Our target is a 2Fe-2S ferredoxin-type domain-containing protein from Gammaproteobacteria.

Target sequence: MITITFIDHGNHATDVEAEVGTSLMQAAANNAIDGIVAECGGCCSCATCRCYLDEEWVSKVAPAEGMEKAMLECEEDERPHARLSCQVTLTENMNGMTVYLPENQY

Starting minibinder: GPNLELSPEAREVVKEMLRILRRGLSEAVVEEVVERVIRERKKYSREERLLFLFILNDILVVFRKQGKDVRRIEELRRELERIIESGQ

Nothing here is measured: the structures and binding outcomes are all computed predictions.

## Variant 1

Bearing Arg22Gln, Leu51Tyr, Phe54Trp and Asp58Leu, the binder is predicted to bind far less strongly. Originally, its Arg22 forms a salt bridge with target Glu75 and hydrogen bonds to the backbone of Ala47 and Gln105. Binder Asp58 also bonds to Ala47, while Leu51 and Phe54 rest against target Met67. The variant cannot be placed reliably, so we cannot assign blame. The starting sequence remains our working design.

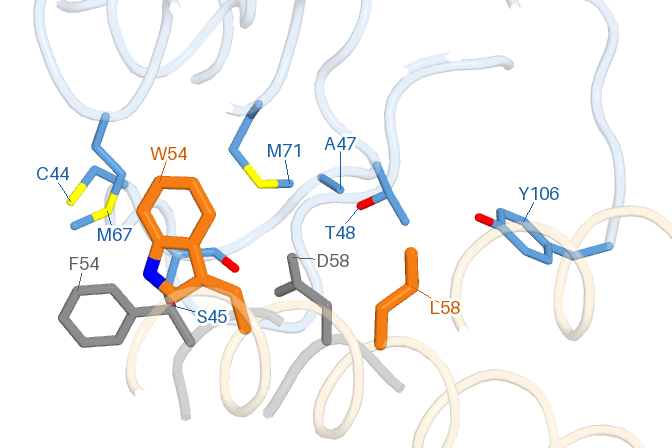
Phe54Trp and Asp58Leu near target Ser45, Ala47 and Met67, with old side chains gray, new ones orange and target residues blue. These views use one predicted model apiece and draw its polar contacts as dashes; the discussion ignores those that don't recur across predictions.

## Variant 2

With Lys15Val and Leu51Thr, the modelled interface is worse than the working design's. Binder Val15 still meets target Cys74, but Thr51 only grazes Met67 and Met71. A short, polar side chain probably suits these target methionines poorly, though the substitutions are not tested separately.

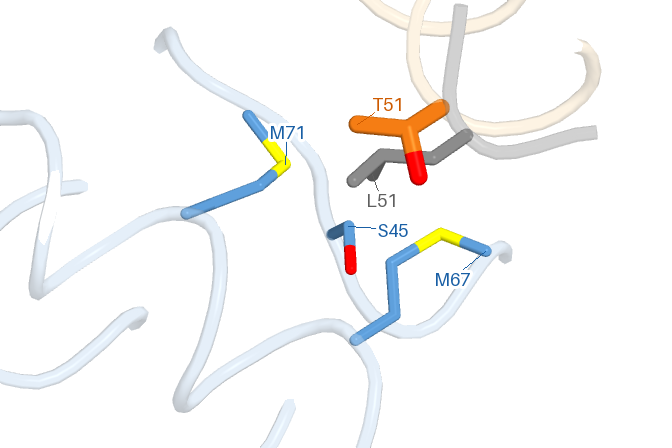
Leu51Thr beside target Ser45, Met67 and Met71.

## Variant 3

Introducing Leu51Val and Val61Arg keeps predicted affinity about the same. Binder Val51 holds target Met67 but loses Met71. Arg61 bonds to target Thr48 and pairs with Glu39, while binder Lys65 loses that same salt bridge. Gains and losses may cancel, and neither substitution is kept.

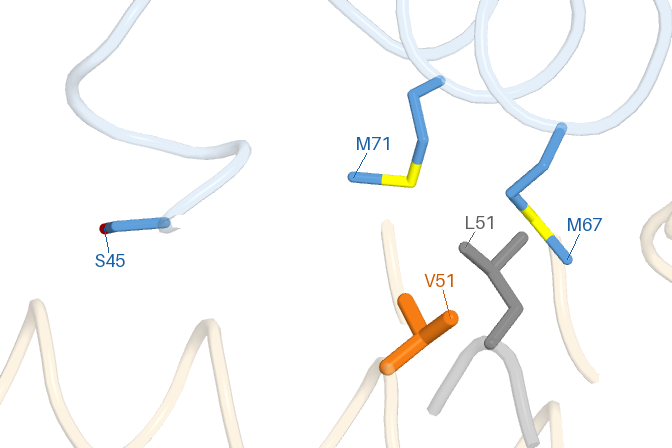
Leu51Val beside target Ser45, Met67 and Met71.

## Variant 4

For Phe54Asn with Val62Ile, predicted affinity goes up. Binder position 54 gives up its packing against target Cys44, Ser45 and Met67, and the asparagine hydrogen bonds to the Ser45 backbone. Ile62 touches target Thr48 as well as Tyr106, and binder Leu21 gains contact with Ala47 and Tyr106. A small polar group may suit the target loop around Ser45, but either substitution could be responsible. Both enter the working design.

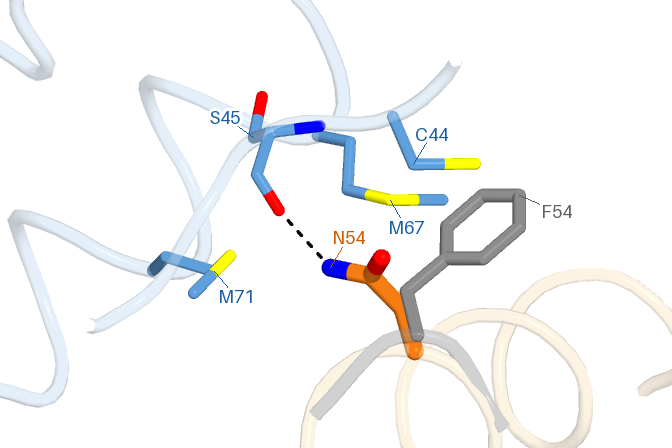
Phe54Asn among target Cys44, Ser45, Met67 and Met71.

## Variant 5

The computed affinity of the Val14Tyr, Arg22Ile, Asn54Tyr and Ile55Val variant comes out far behind the working design's. There is no trustworthy arrangement to inspect. Isoleucine cannot supply binder Arg22's polar bonds, and two added rings might crowd the interface.

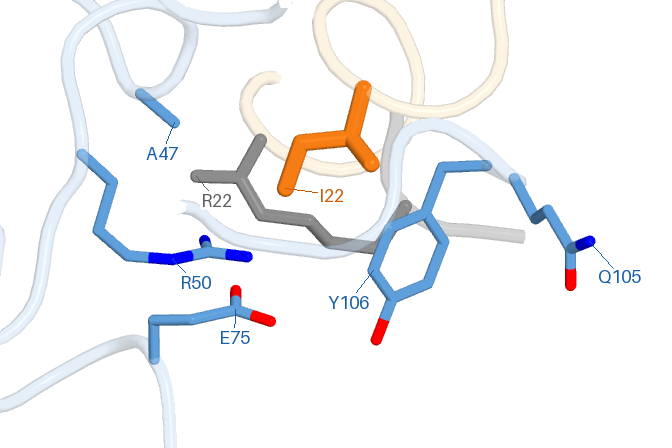
Arg22Ile near target Ala47, Glu75 and Gln105.

## Variant 6

Next come Leu4Tyr, Leu18His, Val61Asn and Lys65Met, and the prediction is a much looser binder. His18 replaces leucine's packing against target Cys74 and Glu75 with a hydrogen bond to Glu75. Met65 trades the salt bridge with target Glu39 for contact with Tyr106. Notice that binder Arg22, although unchanged, loses its bonds to the target backbone. Any of these losses could contribute.

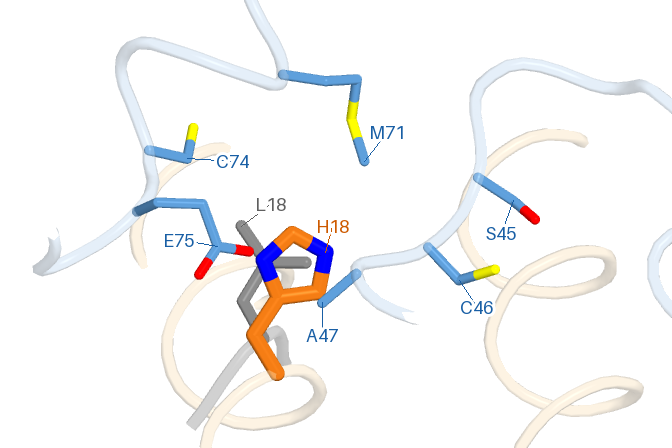
Leu18His near target Ala47, Cys74 and Glu75.

## Variant 7

Carrying Val14Gly and Ile62Val, the binder is expected to bind more strongly. Gly14 only brushes target Cys74, and the restored Val62 keeps Tyr106 but releases Thr48. Elsewhere, binder Leu51 gains target Ala70, and binder Asp58 regains Cys46. Perhaps less bulk lets the helices settle better. Both substitutions are kept, and undoing Val62Ile hints that Phe54Asn drove the earlier gain.

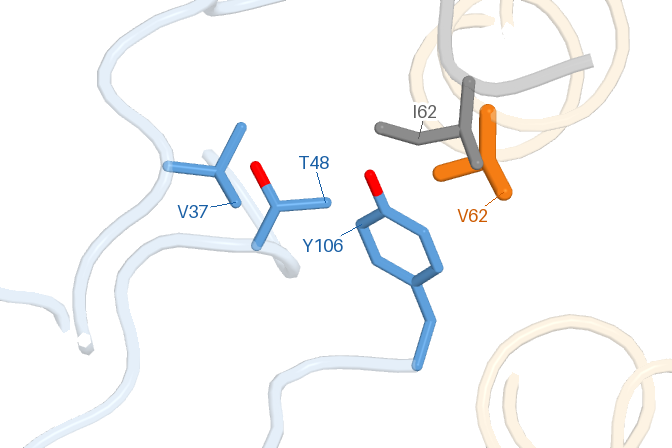
Ile62Val beside target Val37, Thr48 and Tyr106.

## Variant 8

With Pro2His and Leu18Arg, the predicted interface is poorer than the working design's. His2 hardly reaches the target. Arg18 forms a salt bridge with target Glu75 but approaches the positive Arg50, and binder Arg22 again loses its bonds to the target backbone. A new ion pair may not repay disturbing a neighbour.

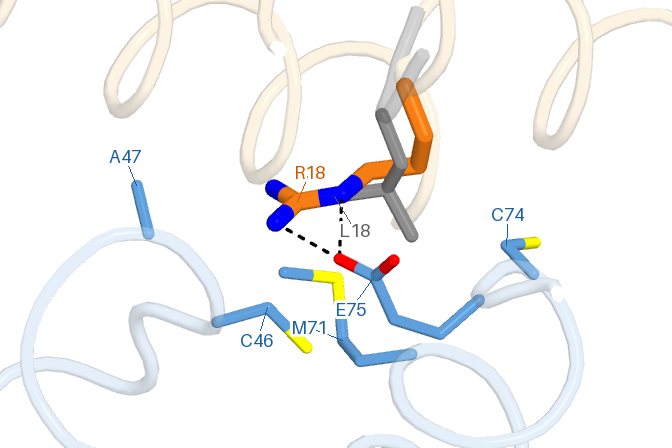
Leu18Arg near target Cys46, Cys74 and Glu75.

## Variant 9

Introducing Arg22Ile and Asp58Tyr sharply lowers predicted affinity. Ile22 loses all the arginine's polar bonds. Tyr58 lies against target Ala47 and Tyr106, but lacks aspartate's hydrogen bonds to the Gly41 and Ala47 backbone. Neither binder position now bonds to Ala47, which plausibly explains the drop.

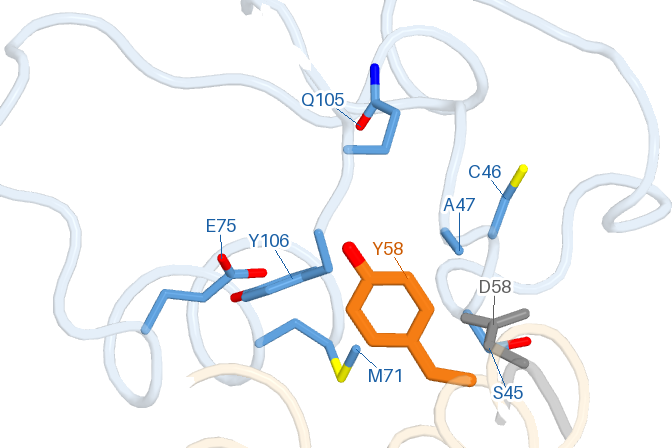
Asp58Tyr near target Cys46, Ala47 and Tyr106.

## Variant 10

For Gly1Ser, Asn57Met, Asp58Ser and Gln66Leu, computed affinity rises. Ser58 preserves the bond to target Ala47 without bringing a negative charge to a rather acidic surface. Leu66 rests against target Tyr106, which glutamine only skimmed. Both are plausible contributors, while binder Ser1 and Met57 make no lasting target contact. All four join the working design.

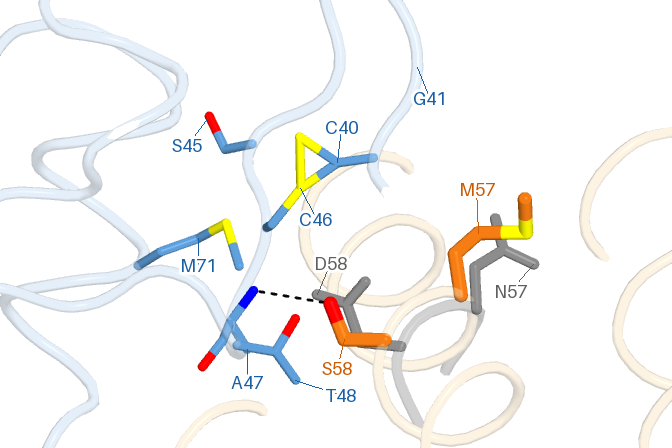
Asp58Ser and Asn57Met near target Gly41, Cys46 and Ala47.

## Variant 11

Set against that working design, Leu21Ala with Lys65Leu falls far behind in predicted affinity. Binder position 21 makes only glancing contact before and after, whereas Leu65 forfeits the salt bridge with target Glu39. Binder Arg23 and Leu66 also lose target Glu76 and Tyr106, respectively. Lost charge pairing is a likely cost, though alanine could also weaken the binder's own packing.

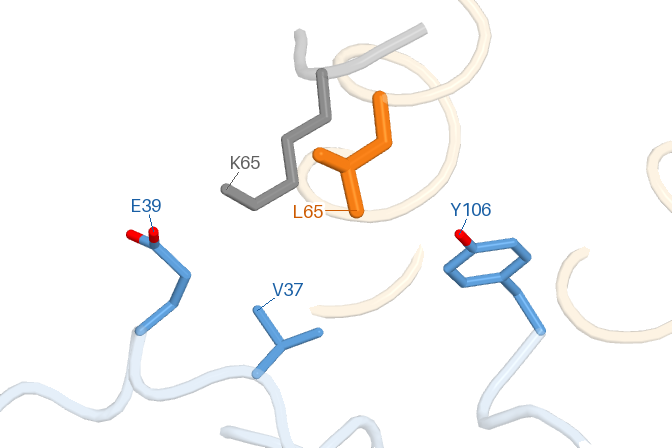
Lys65Leu beside target Val37, Glu39 and Tyr106.

## Variant 12

Now we test Leu18Tyr and Leu51Trp, and the modelled binder is much looser. Both rings keep the leucines' partners, and Tyr18 even adds a hydrogen bond to target Glu75, so their own contacts don't explain the result. Binder Leu4 and Leu6 lose target Ala70, suggesting that the bulk displaces neighbours.

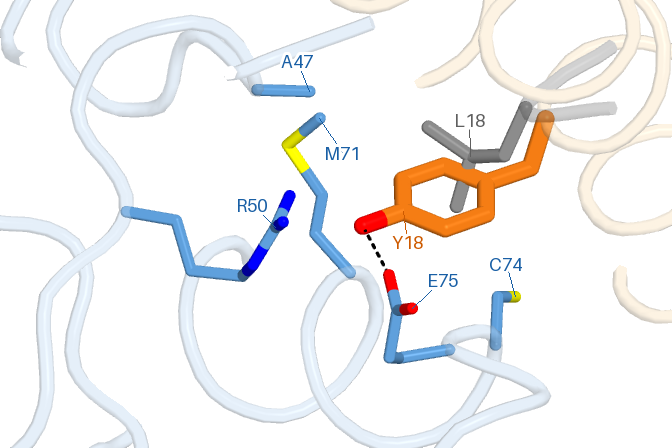
Leu18Tyr near target Arg50, Cys74 and Glu75.

## Variant 13

Bearing Lys15Ile, Arg22Phe, Glu47Leu and Leu50Tyr, the binder is predicted to hold the target far more weakly. Its placement is too uncertain to read contacts. Binder positions 47 and 50 previously just grazed target Met67, so the loss of Arg22's bonds is the natural suspect.

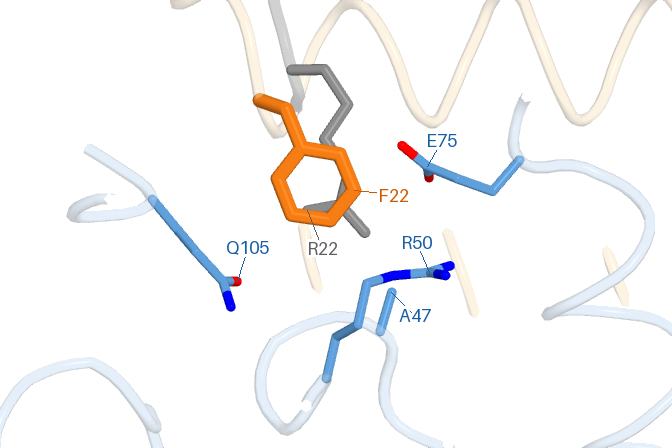
Arg22Phe among target Ala47, Arg50, Glu75 and Gln105.

## Variant 14

With Leu6Phe and Leu18Glu, the computed interface is far worse, and no dependable complex emerges. In the working design, Leu6 touches target Ala70, and Leu18 touches Cys74 and Glu75. A glutamate at binder position 18 would probably repel Glu75.

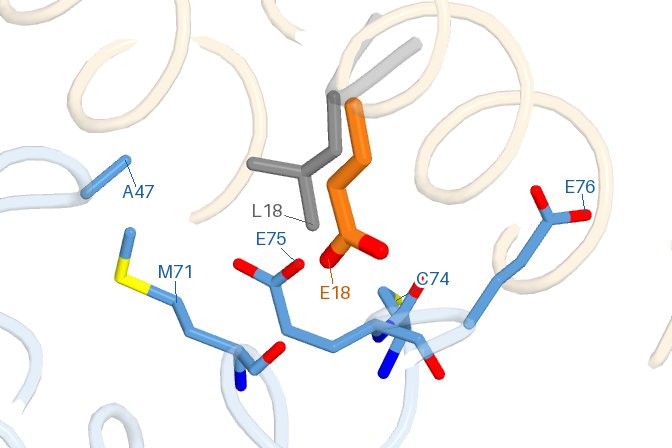
Leu18Glu, laid onto the earlier design's pose, near target Cys74, Glu75 and Glu76.

## Variant 15

Introducing Arg22Asn and Glu47Asp lowers expected affinity. Binder position 47 stays marginal. Asn22 hydrogen bonds to target Glu75, but loses the salt bridge and the bonds to Ala47 and Gln105. Polarity alone seems a poor substitute for arginine's charge and reach.

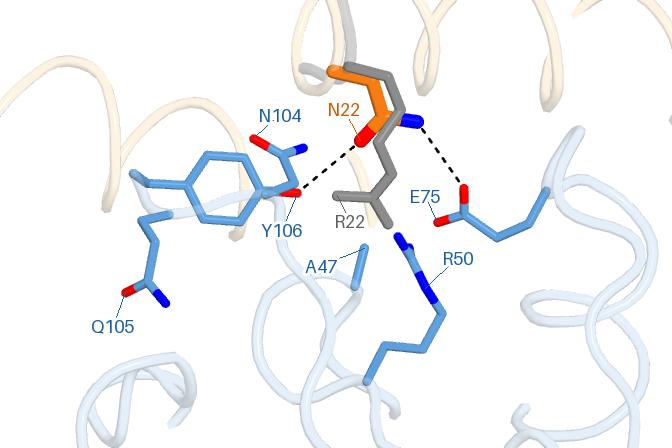
Arg22Asn near target Ala47, Glu75 and Gln105.

## Variant 16

For Leu18Met with Arg23Lys, predicted affinity is roughly flat. The flexible, nonpolar Met18 keeps target Cys74 and Glu75 and adds Ala47, while Lys23 drops the salt bridge with target Glu76. These effects may be small or may offset each other. The working design stands.

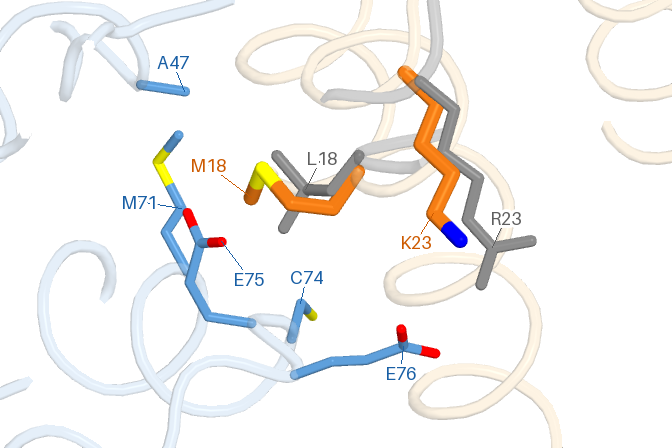
Leu18Met and Arg23Lys near target Ala47, Cys74, Glu75 and Glu76.

## Variant 17

The modelled affinity of the Asn3His and Arg11Lys variant comes out about even. His3 loses only faint contacts, and Lys11 touches target Glu73 without arginine's salt bridge. That bridge appears dispensable here, but neither substitution is carried forward.

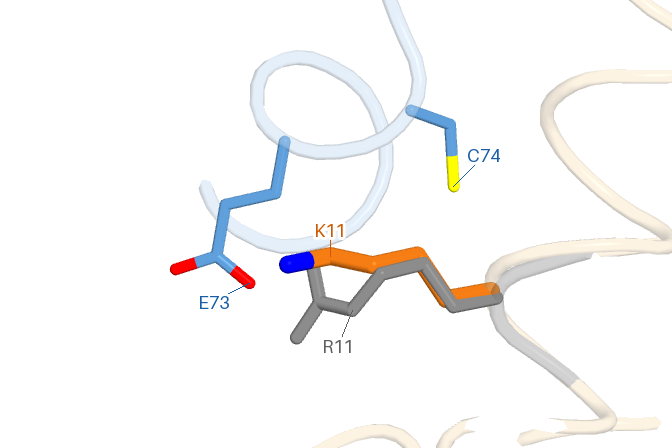
Arg11Lys beside target Glu73 and Cys74.

## Variant 18

Here we evaluate Gly14Trp, Leu18Trp, Leu50Tyr and Asn54Tyr, and the prediction is a far looser binder. No reliable placement is found. Four new aromatic side chains probably overfill the space along the target helix carrying Met67, Met71 and Cys74.

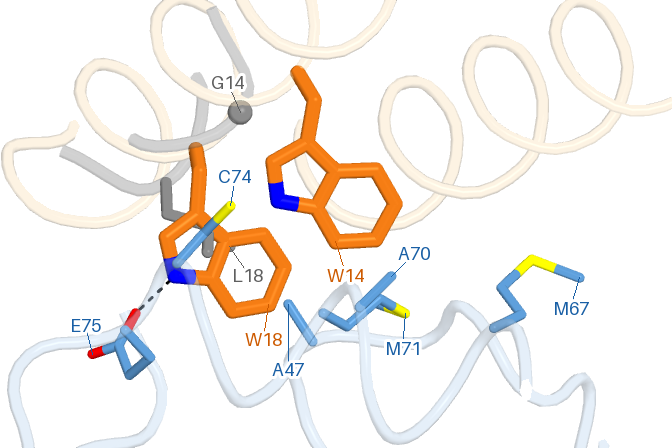
Leu18Trp and Gly14Trp near target Ala70, Met71, Cys74 and Glu75.

## What this target wants

The best design overall is variant 10: SPNLELSPEAREVGKEMLRILRRGLSEAVVEEVVERVIRERKKYSREERLLFLNILMSILVVFRKLGKDVRRIEELRRELERIIESGQ

It carries Gly1Ser, Val14Gly, Phe54Asn, Asn57Met, Asp58Ser and Gln66Leu, and is predicted to bind far better than the start.

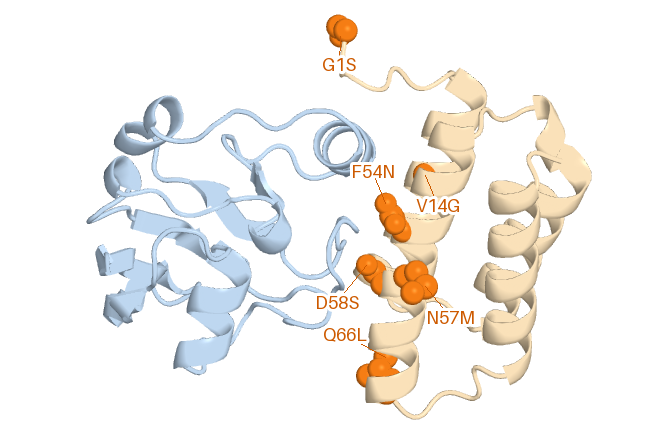
The final complex, with the target pale blue, the binder pale orange and side chains that differ from the start as orange spheres.

Because substitutions always come in groups, our lessons about single positions are inferences. Most consistently, the predictions favor arginine at binder position 22, reaching target Glu75 and the backbone of Ala47 and Gln105. Every variant replacing it fares worse.

They also favor moderately sized nonpolar side chains on the binder: leucine or methionine at 18 against target Cys74, leucine at 51 against target Met67 and Met71, and Val62 and Leu66 against target Tyr106. Compact residues suit binder positions 14, 54 and 58, with glycine at the first and polar asparagine and serine at the others. Target Glu39 seems to want a positive partner, supplied by binder Lys65 or perhaps an arginine at 61.

The predictions argue against charged or polar residues at binder position 18, leaving target Glu39 unpaired, and adding aromatic bulk at binder positions 14, 18, 51, 54 or 58.